Shaping an antibody Fv against excisionase

A methionine juts from a helix near the C-terminus of excisionase, with small alanines and an isoleucine beside it and charged residues farther out. This helix and a nearby glycine-containing loop form the site for an antibody Fv.

Target: MTEVEKTAQQEFDEIYITSSEIGQELGVCRATLVNARRRGLLPDPIIVNGAQIFIWKRDVVRPYLDAWRIMLQARRGELV

Starting Fv: VH: EVQLQESGPSLVKPSQTLSLTCSVTGDSITSGFWSWIRKFPGNKLEYMGYIFQDGFTIYHPSLKSRISITRDTSKNQHYLQLSSVTTEDTATYYCANFFGGYWGEGTLVTVSA VL: DIVLTQSPATLSVTPGDSVSLSCRASQSVSNLLHWYQQKSHESPRLLIKYATTRASGIPSRFSGSGSGTDFTLSINSVETEDFGMYFCQQLLSPHLTFGGGTKLEIK

All structures and binding effects here are a prediction model's estimates, presumably sensible but never measured. Numbering is sequential along each chain. Antibody residues are marked heavy-chain or light-chain, and unmarked ones belong to the target. Each candidate is built from and compared with the current lead, initially the starting Fv.

The first candidate combines heavy-chain F56T and F99L. The CDR-H2 phenylalanine lies against M71, A74 and R75, and the one in CDR-H3 against P63 and Y64. The modelled interaction gets weaker. Threonine makes no lasting contact and leucine keeps only P63, so lost hydrophobic coverage at either position could be responsible.

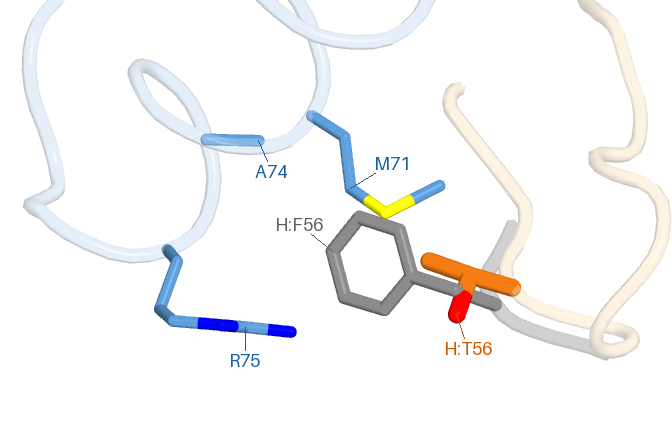
Heavy-chain F56T near M71, A74 and R75, with the old side chain gray, the new one orange and target residues blue. Throughout, dashed lines are the polar contacts of just the one model drawn; only those that persist from model to model count as bonds in the text.

Next come heavy-chain F33S and light-chain Y50R. The CDR-H1 phenylalanine touches L41, Y64 and A67, while the CDR-L2 tyrosine rests on R62 and D66 and hydrogen-bonds to the latter. Predicted affinity is about unchanged, and the lead stays. Serine only grazes A67, and arginine forms a salt bridge with D66 but sits near the positive R62. Gains and losses may cancel.

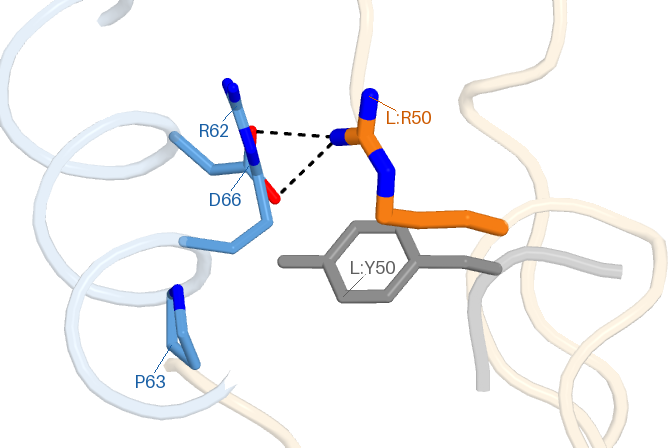
Light-chain Y50R beside R62, P63 and D66.

Heavy-chain F56R replaces the ring over M71, A74 and R75, while light-chain H95V replaces a CDR-L3 histidine touching L79. The pair is expected to reduce affinity. Arginine keeps M71 but brings positive charge close to R39 and R75, and the salt bridge from heavy-chain D54 to R75 disappears. Repulsion is a plausible cause, although valine also loses L79.

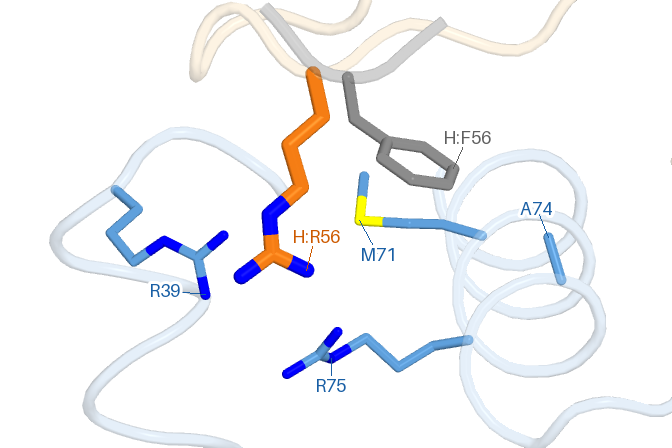
Heavy-chain F56R among R39, M71, A74 and R75.

Light-chain Y50W, on its own, enlarges the ring that meets R62 and D66. The calculation disfavors it. Tryptophan still hydrogen-bonds to D66 and touches R62 and now P63, but light-chain L91 loses its packing against D66. The bulkier ring may disturb the fit of its neighbors.

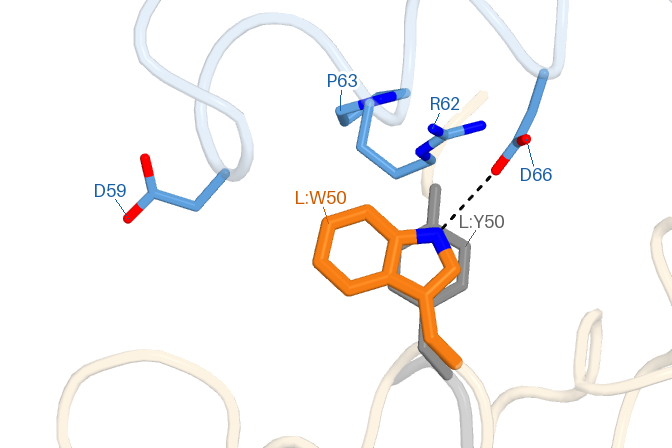
Light-chain Y50W with D59, R62, P63 and D66.

Another candidate pairs heavy-chain S31L with heavy-chain Q53A. The serine in CDR-H1 merely brushes Y64, whereas the glutamine in CDR-H2 touches G40 and L41 and hydrogen-bonds to the G40 backbone. The modelled interaction gets stronger, and this becomes the current lead. Leucine reaches G40, P43 and Y64, and alanine stays against G40. Heavy-chain G32 gains a backbone-to-backbone hydrogen bond with G40, and heavy-chain F52 reaches L41. Together, the mutations seem to seat the antibody more snugly on the target loop.

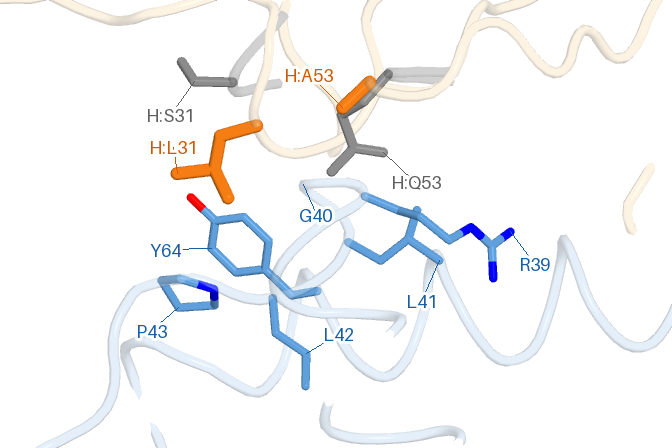
Heavy-chain S31L and Q53A around the R39 to P43 stretch and Y64.

Heavy-chain F52L and I58V shorten two CDR-H2 side chains, the first contacting L41, A67 and M71 and the second A74. Predicted affinity falls sharply. Leucine retains only M71, valine has no stable partner, and the hydrogen bond from heavy-chain G32 to G40 is gone. The damage may come from looser seating of the loops as well as lost packing.

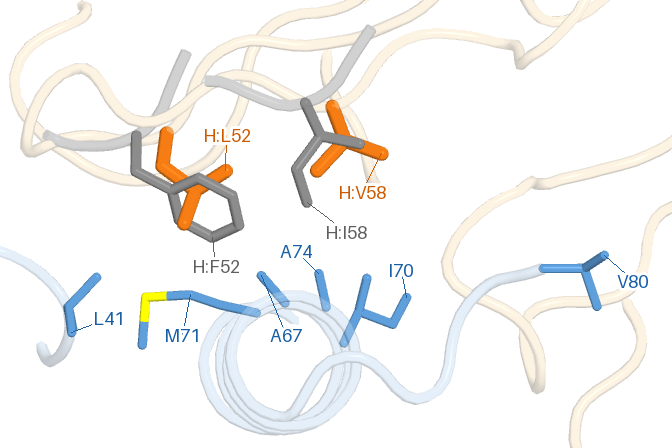
Heavy-chain F52L and I58V near L41, A67, I70, M71 and A74.

Light-chain L91K puts a charge in CDR-L3, at a residue whose backbone hydrogen-bonds to R69. The calculation is essentially indifferent, so the lead is retained. The bond survives, as a main-chain interaction can when the side chain changes. Elsewhere, heavy-chain Y50 loses I70 and heavy-chain D54 loses its salt bridge to R75.

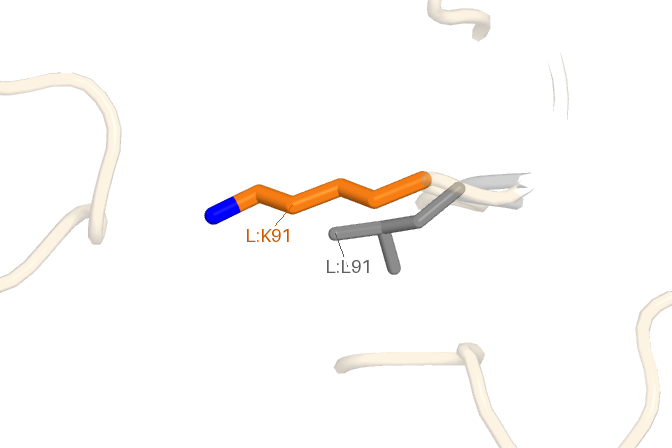
Light-chain L91K, with no target residue close enough to draw.

Light-chain L32V shortens a CDR-L1 leucine that just reaches D66 and R69. This is expected to hurt binding. Valine grazes only D66, a difference too small to explain the result well.

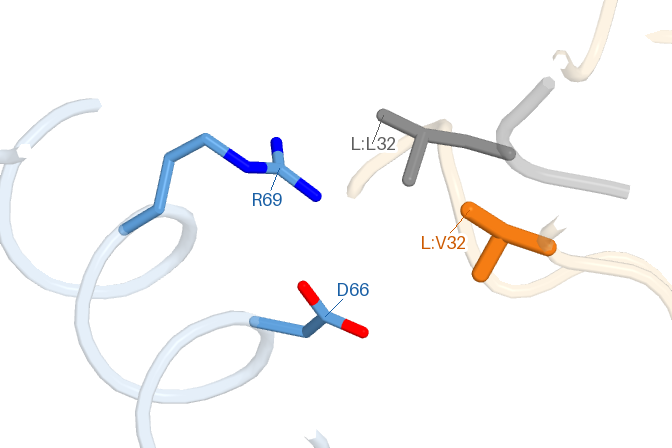
Light-chain L32V next to D66 and R69.

The same light-chain L32V is then combined with light-chain L96I, at a CDR-L3 leucine in faint contact with I70. Again the modelled interaction is weaker than the lead's. Valine still skims D66, and isoleucine has no consistent contact. Since the valine is disfavored alone, the isoleucine need not be at fault.

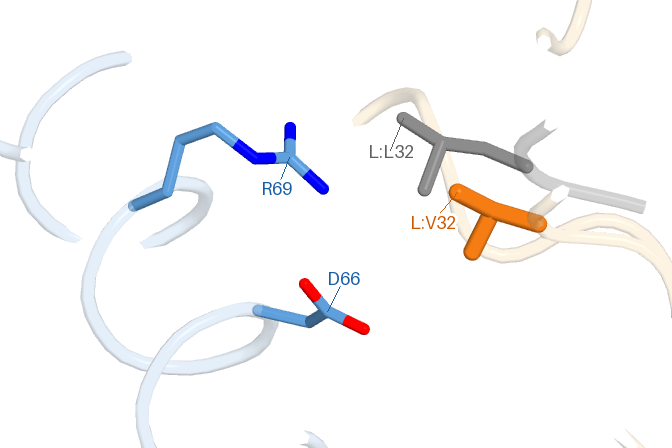
Light-chain L32V, from the double mutant, facing D66 and R69.

Heavy-chain A53H enlarges the residue against G40, and light-chain Y50G removes the ring at R62 and D66. A large loss of affinity is predicted. Glycine contacts nothing, and histidine moves to L41. Heavy-chain L31 loses Y64, heavy-chain F52 loses L41, and the heavy-chain G32 hydrogen bond breaks. Both crowding at the target loop and the missing tyrosine could contribute.

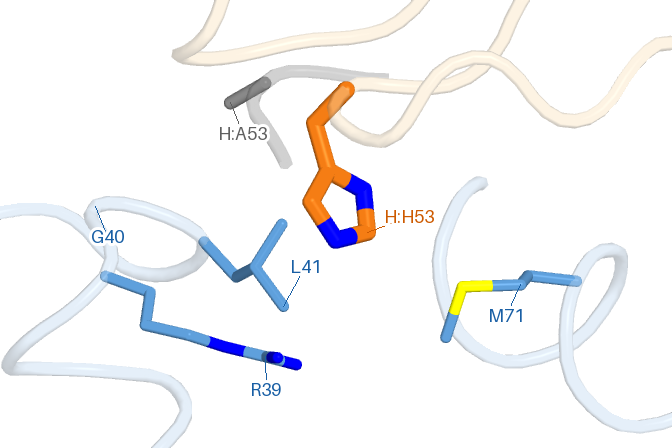
Heavy-chain A53H near R39, G40, L41 and M71.

Heavy-chain L31A cuts back the leucine on G40, P43 and Y64, while heavy-chain F52T replaces the ring on L41, A67 and M71. The calculation strongly disfavors the pair. It settles on no reliable binding arrangement, so new contacts cannot be read. Shrinking two hydrophobic side chains at once may leave too little to position the antibody.

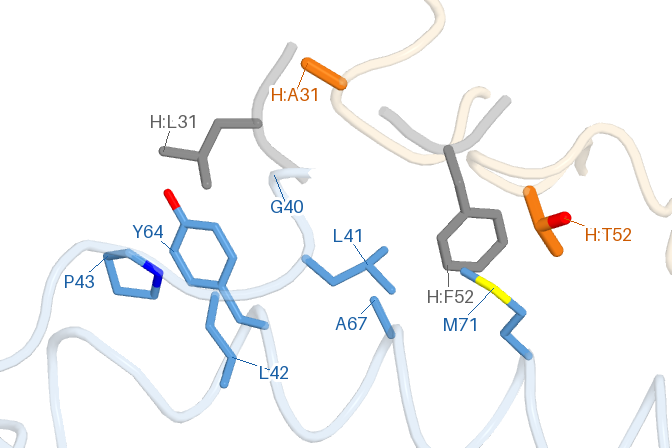
Heavy-chain L31A and F52T, shown with G40, L41, P43, Y64, A67 and M71.

Heavy-chain F52A removes that same ring from L41, A67 and M71, alongside light-chain L92I at a residue whose backbone bonds to R69. This combination is expected to enhance affinity and is carried forward as the current lead. Isoleucine keeps the bond and alanine only skims L41 and M71, but the neighbors rearrange. Heavy-chain F33 gains W68, heavy-chain F98 gains D66, and heavy-chain Y50 hydrogen-bonds to the A67 backbone, while contacts with A74 and the R75 salt bridge lapse. Alanine may let nearby rings settle against the helix in a way leucine and threonine did not. Each had a different partner mutation, however, so the credit is uncertain.

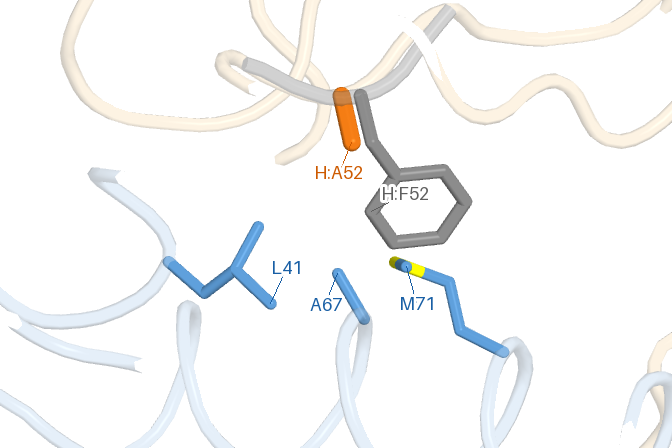
Heavy-chain F52A beside L41, A67 and M71.

In the following candidate, heavy-chain F33H alters the ring now touching L41, Y64, A67 and W68, and light-chain L32Y enlarges the leucine grazing D66 and R69. The modelled interaction gets much weaker. Tyrosine packs against D66, but histidine keeps only A67, and heavy-chain Y50 loses its hydrogen bond. A polar ring probably suits this hydrophobic patch poorly, though serine was tolerated here with an earlier lead and another partner mutation.

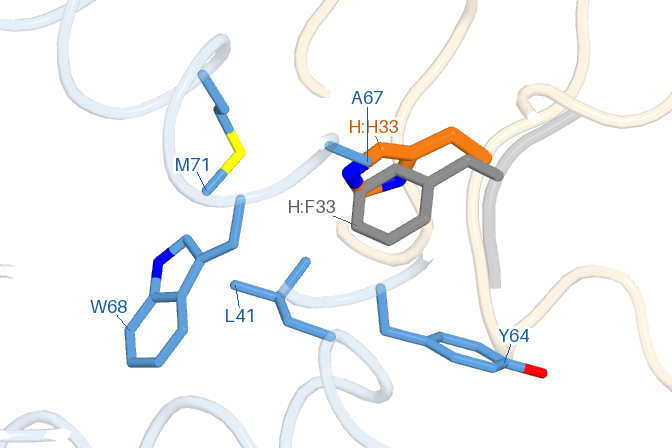
Heavy-chain F33H with L41, Y64, A67, W68 and M71.

Heavy-chain G32H and F33T change adjacent residues, the glycine bonded to G40 and the phenylalanine on L41, Y64, A67 and W68. They are expected to hurt binding badly. Histidine only brushes Y64, threonine only brushes A67 and M71, and heavy-chain L31 loses G40, P43 and Y64. A side chain in place of glycine may push CDR-H1 away, compounding the loss of the ring.

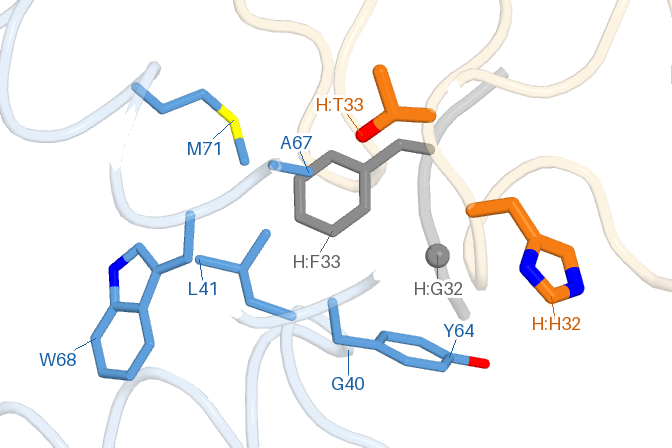
Heavy-chain G32H and F33T near G40, L41, Y64, A67, W68 and M71.

Light-chain N31T changes a CDR-L1 residue with no regular target contact, and light-chain I92R changes one whose backbone bonds to R69. Predicted affinity drops steeply. The antibody shifts, with threonine grazing P63 and arginine lying on I70 without the R69 bond. Heavy-chain L31 leaves its patch, and new salt bridges from heavy-chain D27 to R38 and heavy-chain D54 to R75 do not compensate. Placing an arginine near R69 may prompt the move.

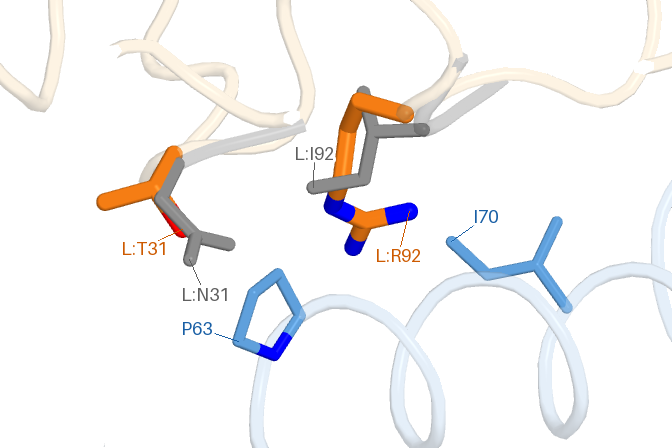
Light-chain I92R and N31T near P63 and I70, with the old binder laid onto the new pose.

Light-chain L91K now returns on the updated lead, again at a residue bonded through its backbone to R69. This time the calculation favors it, and it is kept. The bond persists and light-chain L96 loses I70, so the contacts do not explain the gain. A mutation's predicted effect can evidently depend on the surrounding sequence.

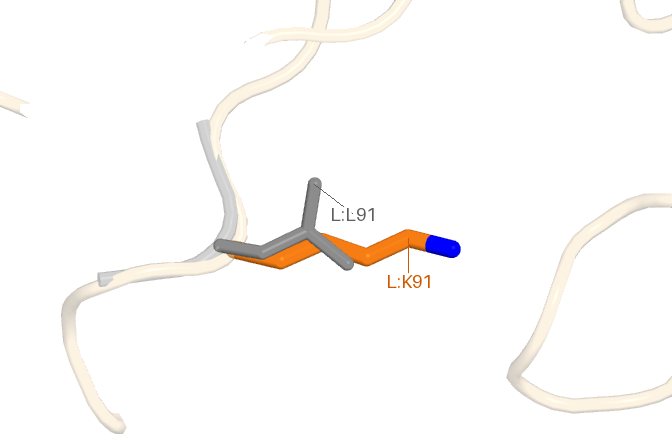
Light-chain L91K in the updated lead, with no target residue near enough to show.

This last lead is the best design overall, carrying heavy-chain S31L, F52A and Q53A with light-chain L91K and L92I. Its interface is modelled with confidence, and it is predicted to bind far better than the starting Fv.

Final Fv: VH: EVQLQESGPSLVKPSQTLSLTCSVTGDSITLGFWSWIRKFPGNKLEYMGYIAADGFTIYHPSLKSRISITRDTSKNQHYLQLSSVTTEDTATYYCANFFGGYWGEGTLVTVSA VL: DIVLTQSPATLSVTPGDSVSLSCRASQSVSNLLHWYQQKSHESPRLLIKYATTRASGIPSRFSGSGSGTDFTLSINSVETEDFGMYFCQQKISPHLTFGGGTKLEIK

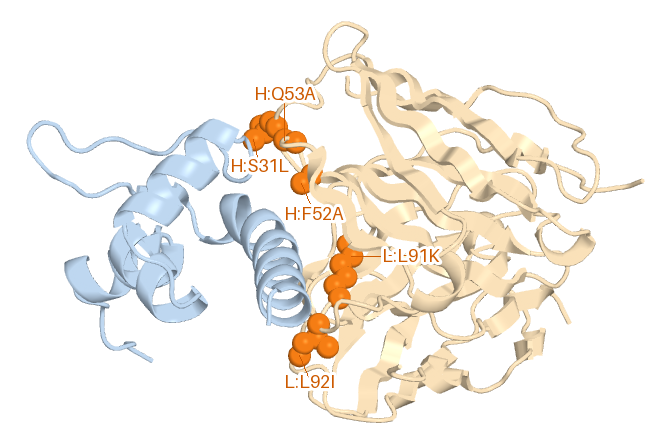
The final complex, with the target pale blue, the binder pale orange and side chains that differ from the start as orange spheres.

The predictions favor hydrophobic coverage of the target helix and a close fit to the G40 loop. Heavy-chain L31 covers G40, P43 and Y64, while heavy-chain G32 supplies a backbone bond. Aromatic rings at heavy-chain positions 33, 50, 56, 98 and 99 spread across the helix from P63 to R75, including A67, I70 and M71. Small alanines at heavy-chain 52 and 53 accompany the best fit, though neither was tested alone.

At the charged rim, the favored arrangement has heavy-chain D54 pairing with R39, light-chain Y50 hydrogen-bonding to D66, and the backbones of light-chain K91 and I92 holding R69. The calculations argue against tryptophan at light-chain 50 and valine at light-chain 32. Less directly, through paired mutations, they suggest avoiding bulk at heavy-chain 32 and 53, loss of the heavy-chain 33 and 56 rings, and arginine at heavy-chain 56 or light-chain 92, close to the target's own arginines.